The target was a MoaD/ThiS family protein from a Nitrososphaeria archaeon.

Target sequence: MKIEFIGPLKKVAGVSGLELTIDGEKKLLDVLRMLPESLKERILESSGEISPEIMVLVNGVEVKSLGLENMHVKESDRIILIPIIHGGAFRDFN

Starting minibinder sequence: EELSFEELWARAARELRRAFELYEDGDEDIFEEIMREYFENRDYYRDLFEAARRRRRRRRRRR

Here is the predicted structure of the unmutated complex.
């Protein structure tokens, strides 16, 4: 499974993307919890929910806005993480 | 009442475009690929959305 990082998230990760191996289907949130702690701190809230400052795409489709954040994903799916700016709320992770 | 799939889809598309405008200097090809995939997968995600809505309706009707 491929996970790609856009913009400032590339700097946090030190790479533009990661590959993870998963068996069968997993919850999207469980896959995100597999990421390194430095990325999880930017992507997930302390509640375990996806940060409102991060857009999550599965196969090119933004899932949070459609209420699909509880969907399952499989090895062939591609996840892209994009920082969102809401009137200057997003901090630069330079 | 809840927004329709089409309204939520349109909102998501606008948010995506805005995010790329702020961060994608030099990344135009990636944005165009993502938008193409976004629209090509619309029916699949519409089906997922409708299934999730049906599950929520069943939960609300239980007593």
């Amino acid at each position: 499974m491929k996970i790609e990082f856009i913009g400032p998230l590339k700097k946090v990760a030190g790479v533009s993307g990661l590959e993870l191996t998963i068996d069968g289907e997993k919850k999207l949130l469980d896959v995100l919890r597999m990421l390194p702690e430095s990325l999880k701190e930017r992507i997930l809230e302390s509640s375990g929910e996806i940060s409102p400052e991060i857009m999550v795409l599965v196969n090119g489709v933004e899932v949070k806005s459609l209420g699909l954040e509880n969907m399952h994903v499989k090895e062939s799916d591609r996840i892209i993480l994009i920082p969102i700016i809401h009137g200057g709320a997003f901090r630069d992770f330079n | 009442e809840e927004l329709s799939f089409e309204e939520l889809w349109a909102r998501a598309a606008r948010e995506l475009r805005r995010a790329f405008e702020l961060y994608e200097d030099g990344d135009e090809d990636i944005f165009e690929e993502i938008m193409r995939e976004y629209f090509e997968n619309r029916d699949y995600y519409r089906d997922l959305f409708e299934a999730a809505r049906r599950r929520r309706r069943r939960r609300r009707r239980r007593r």

All structures and outcomes described here were computed, and none was measured in an experiment.

## Candidate 1: A12L, E37H, Y45V

The starting design served as the first reference, the design to beat. Its A12 grazed target E62 and S65, and its E37 formed a salt bridge with target R78. Its Y45 hydrogen-bonded to the target's V58 backbone and lay against V61, L68 and M71.

Together, A12L, E37H and Y45V yielded a binder predicted to grip the target far less firmly than the reference. The model could not place it reliably on the target, so no contacts were available to explain the loss.

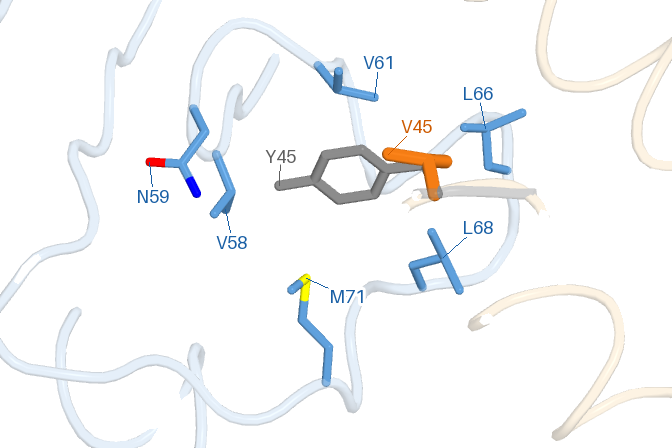
Y45V laid onto the starting pose near target V58, V61, L68 and M71, with the old side chain gray, the new one orange and target residues blue. The close-ups each come from a single predicted structure, whose polar contacts are dashed; the text follows the consensus of the predictions, so the two can differ.

## Candidate 2: A19T

A19, in the binder's first helix, only brushed target I82. In the prediction, the A19T mutant looked like an improvement, and it became the reference.

Threonine settled against target M55, and binder I30 reached target I6, although some contacts disappeared, including binder E15's hydrogen bond to target S65. The slightly larger side chain probably filled space that alanine had left empty.

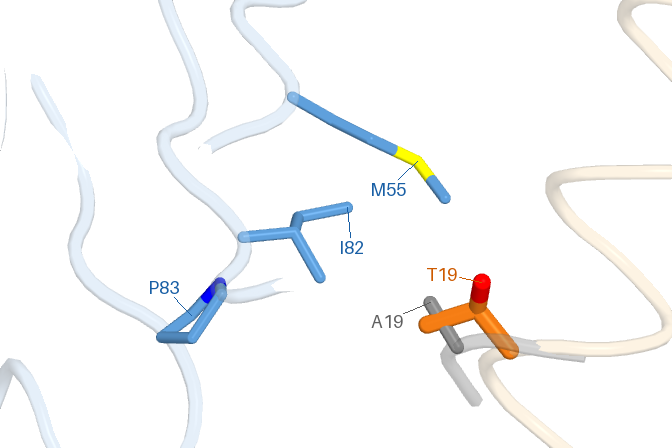
A19T beside target M55, I82 and P83.

## Candidate 3: Y45M

Binder Y45, in the second helix, now covered target V61, L66, L68 and M71 while bonding to the V58 backbone. The computed verdict on Y45M was a probable impairment.

Methionine kept only target V61 and L66, and binder N41 traded its hydrogen bond to target N59 for simple packing. Methionine is hydrophobic but has no ring or hydroxyl, which suggested that tyrosine's breadth and hydrogen bond were useful in this design.

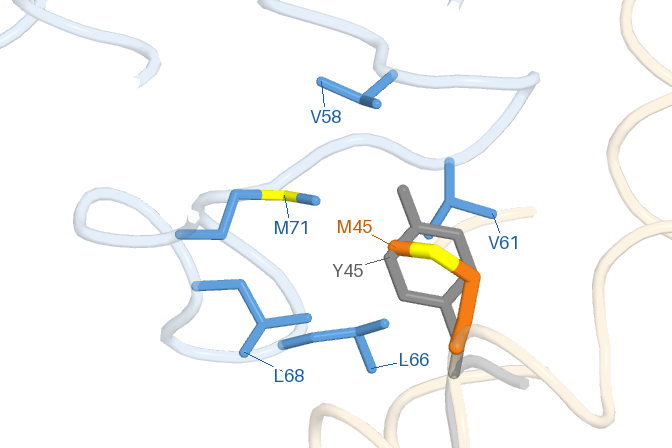
Y45M among target V58, V61, L66, L68 and M71.

## Candidate 4: F20L, Y45N, F49I

Three aromatic binder residues were replaced: F20 on target I82, Y45 on the patch around target V61, and F49 on target L66. On this prediction, the substitutions would make binding much weaker.

L20 scarcely reached target I82, and N45 retained only target V61, while I49 touched target L66 and L68. Reduced hydrophobic coverage was a plausible cause, though no single substitution could be blamed.

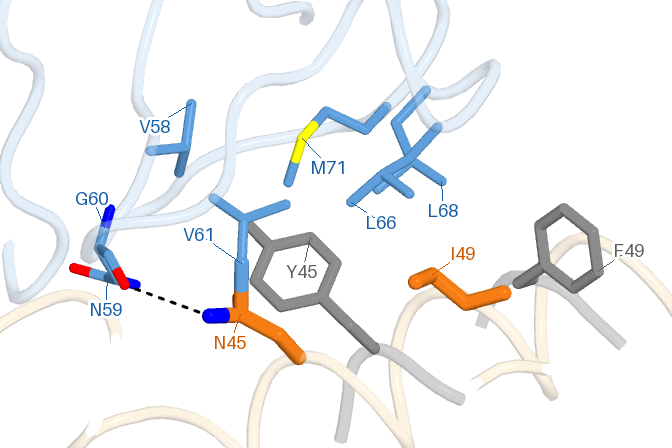
Y45N and F49I near target V58, V61, L66 and L68.

## Candidate 5: F20M

Binder F20 rested on target I82 from the first helix. F20M yielded a binder expected to hold the target about as firmly as the reference, and it was not carried forward.

Methionine maintained the contact, and binder E33 gained packing against target R78. A flexible hydrophobic chain apparently served target I82 as well as a ring did.

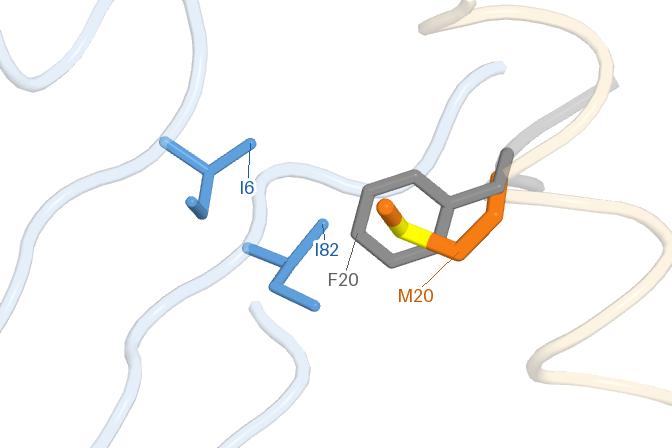
F20M next to target I6 and I82.

## Candidate 6: L8A, I34V, Y45Q

Binder L8 skimmed target S65 and L66, I34 sat against target L57, G60 and I80, and Y45 spanned the patch around target V61. As modelled, the triple mutant looked like a long step backward.

A8 remained marginal, V34 hardly reached target L57 and I80, and Q45 kept only target V61 and L66. Binder W9 also came away from those last two residues. Shrinking two packing side chains on the second helix may have loosened the fit.

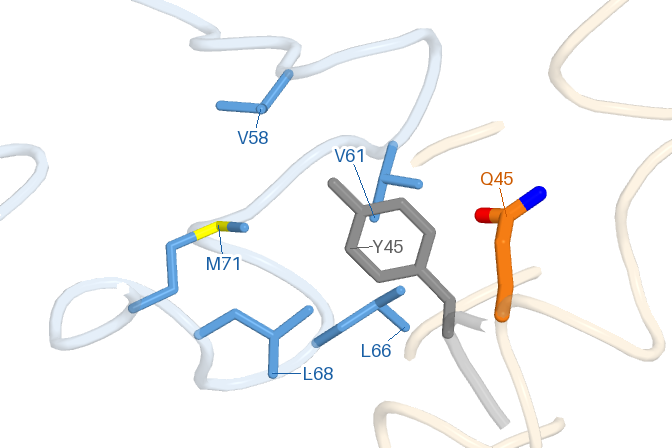
Y45Q facing target V58, V61, L66, L68 and M71.

## Candidate 7: E15Q, D27S, E37R

Binder E15 lightly touched target M55, as the loop residue D27 did target I6 and K10. Binder E37 leaned on target N59, hydrogen-bonded to the G60 backbone and paired with R78. The prediction for these substitutions was a probable impairment.

Q15 gained packing on target M55 and a hydrogen bond to S65, while S27 had no lasting partner. R37 lost both polar interactions and placed a positive charge near target R78. That repulsion may have outweighed the new contacts.

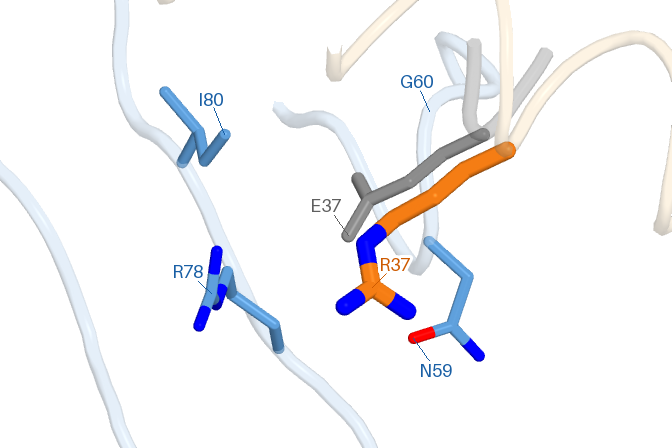
E37R near target N59, G60 and R78.

## Candidate 8: T19W, I34F, Y38S

Binder T19 contacted target M55, I34 met target L57, G60 and I80, and Y38 grazed target N59 through V61. On this prediction, replacing all three would make binding far weaker.

W19 exchanged target M55 for I6 and I82, while binder I30 and F20 lost their contacts with those same residues. F34 gave up target G60, whose backbone now bonded to binder S38. The new rings may have crowded out their neighbors, but their effects were not isolated.

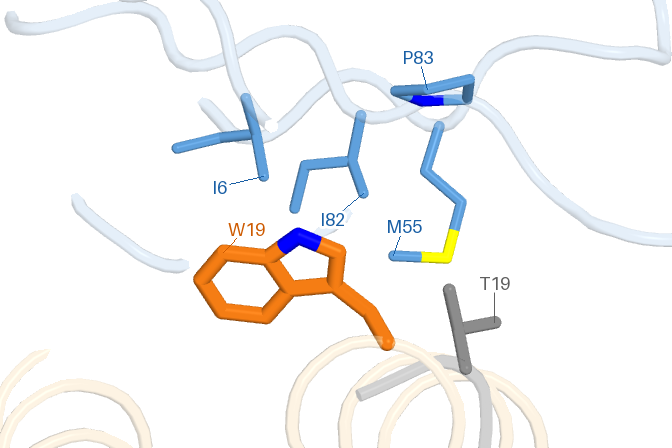
T19W among target I6, M55 and I82.

## Candidate 9: Y23F, N41S, F49D

Y23, in the binder's loop, hydrogen-bonded to the target's P83 backbone and touched I6, G7, P8, I82 and I85. Binder N41 bonded to the backbone of target N59, and F49 covered target L66. The substitutions yielded a binder predicted to grip far less firmly than the reference.

S41 preserved its hydrogen bond. F23 reached target F90 but lost G7, P8 and the P83 bond, and D49 found no stable contact. Binder F5 and L48 also left target L66 and L68, respectively. A charge beside these leucines and the missing tyrosine hydroxyl were both plausible costs.

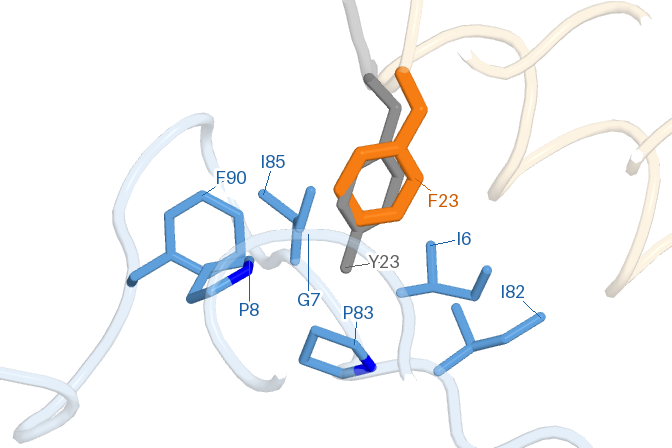
Y23F near target G7, P8, P83, I85 and F90.

## Candidate 10: E15P, L16V, I30M

Binder E15 brushed target M55, L16 lay on target M55 and L57, and I30 met target I6 and I80. Honestly, the modelled mutant looked like a wash, and the reference stayed.

P15 pressed against target M55, V16 kept target L57, and M30 kept target I6. Small gains and losses may have cancelled. Proline often disrupts helices, yet this combination showed no net penalty.

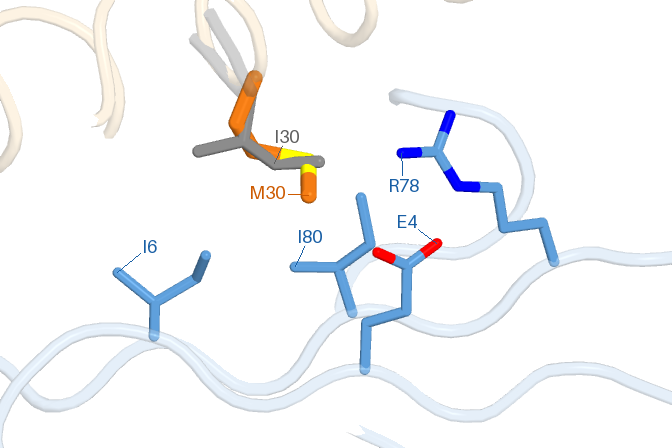
I30M beside target I6 and I80.

## Candidate 11: L8I, E33Q, Y45T

Binder L8 sat at the fringe of target S65 and L66, E33 formed a salt bridge with target R78, and Y45 occupied its usual patch. The computed result for this set was a probable impairment.

The binder shifted on the target. I8 engaged target S65 and L66, but Q33 lost the salt bridge, T45 held only target V61 and L66, and binder W9 and T19 lost packing. The cost may therefore have been spread across the interface.

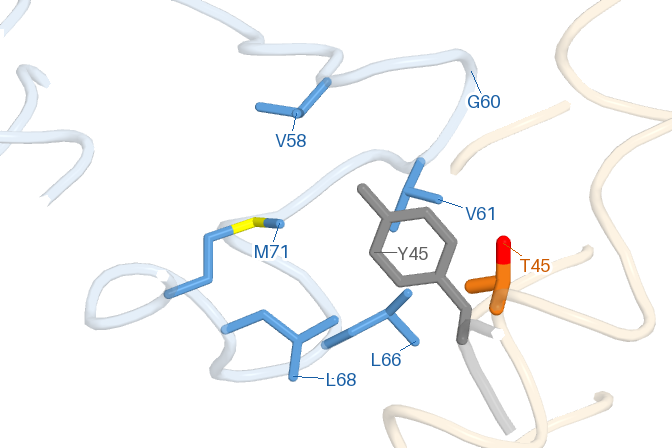
Y45T near target V58, V61, L66, L68 and M71.

## Candidate 12: L8A, L16T, L22G

Three leucines in the binder's first helix were shortened: L8, which skimmed target S65 and L66; L16, on target M55 and L57; and L22, on target I85. On this prediction, the substitutions would make binding stronger, and all three joined A19T in the new reference.

T16 and G22 made only faint contact. However, A8 now met target L66, binder R11 reached target S65, and binder T19 added target I82, while binder F5 left target L66. Less bulk perhaps let the helix settle more favorably, but the credit belonged to the set.

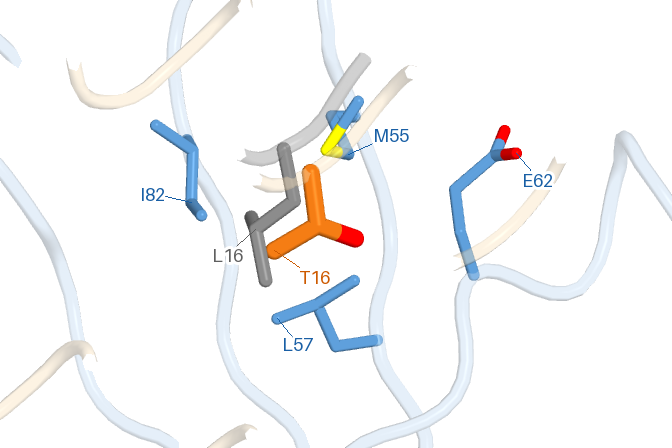
L16T beside target M55, L57 and E62.

## Candidate 13: E15R, E24G, Y45M

In the new reference, E15 grazed target M55, E62 and S65, and the loop residue E24 had no consistent partner. Y45 retained its patch and its bond to target V58. In the prediction, this mutant looked like a wash, and it was not kept.

R15 lay against target M55 and formed a salt bridge with E62, G24 stayed unengaged, and M45 again held only target V61 and L66. Since Y45M alone had been unfavorable earlier, either its companions compensated or the trimmed binder tolerated it better.

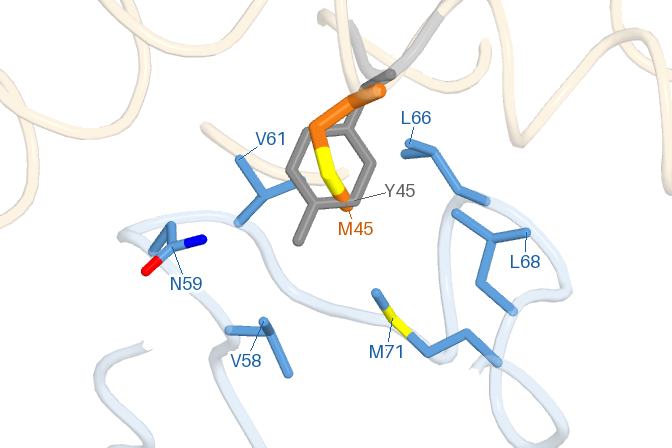
Y45M alongside target V58, V61, L66, L68 and M71.

## Candidate 14: E15R

Here the only residue replaced was binder E15, loosely adjacent to target M55, E62 and S65. E15R yielded a binder predicted to grip about as firmly as the reference, which stayed in place.

The salt bridge to target E62 appeared again, while binder E33 lost packing against target R78. Charge pairs often gain little because water competes for both partners, which may have applied here. The result also made it doubtful that arginine alone had offset Y45M.

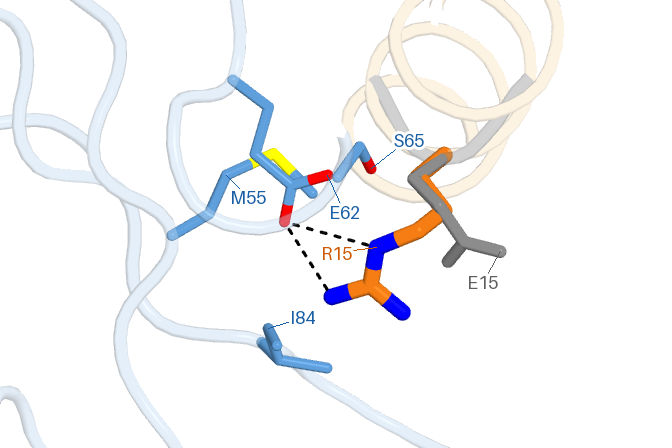
E15R near target M55, E62 and S65.

## Candidate 15: E33Q

Binder E33 lay against target R78 and paired with its charge. The computed verdict on E33Q was a probable wash, and the reference was retained.

Glutamine made only glancing contact, so this salt bridge seemed dispensable, perhaps because binder E37 still paired with target R78.

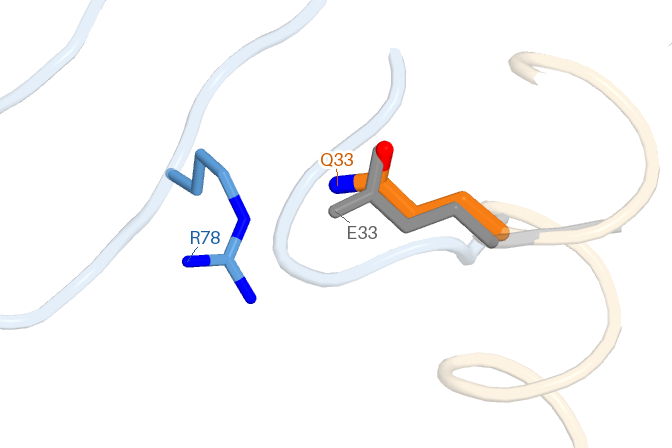
E33Q opposite target R78.

## Candidate 16: I30G, I34L, L48M

Along the binder's second helix, I30 brushed target I6, I34 fitted against target L57, G60 and I80, and L48 touched target L68. On this prediction, the three substitutions would make binding weaker.

M48 added target M71, but G30 had no persistent contact and L34 lost target G60. Leucine's different branching or glycine's tendency to destabilize helices could have been responsible.

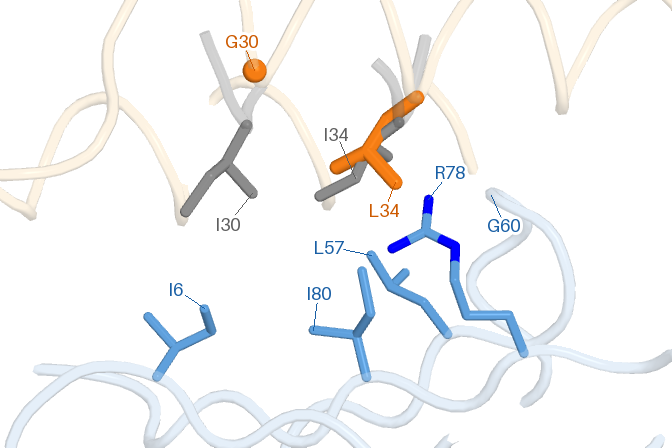
I34L and I30G near target I6, L57, G60 and I80.

## The final design and its lessons

The best design was candidate 12, carrying L8A, L16T, A19T and L22G. It was predicted to bind far better than the start, with a confidently modelled interface.

Final sequence: EELSFEEAWARAARETRRTFEGYEDGDEDIFEEIMREYFENRDYYRDLFEAARRRRRRRRRRR

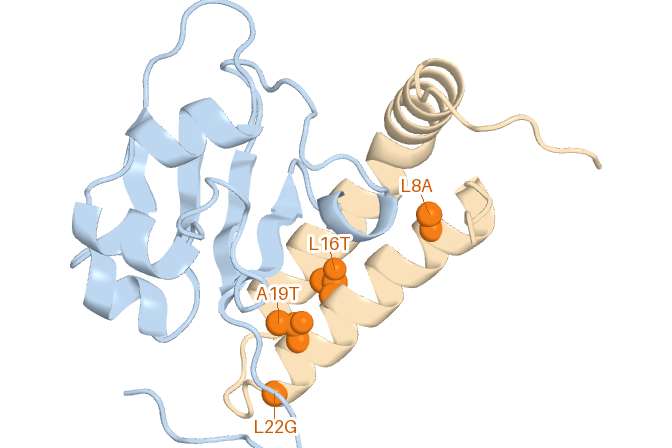
The whole final complex, with the target pale blue, the binder pale orange and side chains that differ from the start as orange spheres.

The predictions favored hydrophobic cover for target V61, L66, L68 and M71, supplied mainly by binder W9, Y45, L48 and F49. Tyrosine was the safest choice at binder positions 45 and 23, where it combined packing with a bond to the target backbone. Isoleucine at 34 and glutamate at 37, facing target R78, also seemed worth keeping, although positions 23, 34 and 37 were changed only in combinations.

On the binder's first helix, the predictions favored modest size: threonine at 19, and smaller residues at 8, 16 and 22 as a group. Position 20 accepted phenylalanine or methionine, and salt bridges from 15 or 33 made little difference. The designs they disfavored included those with small or polar replacements for Y45, added rings at 19 and 34, a positive charge at 37, or a negative charge at 49.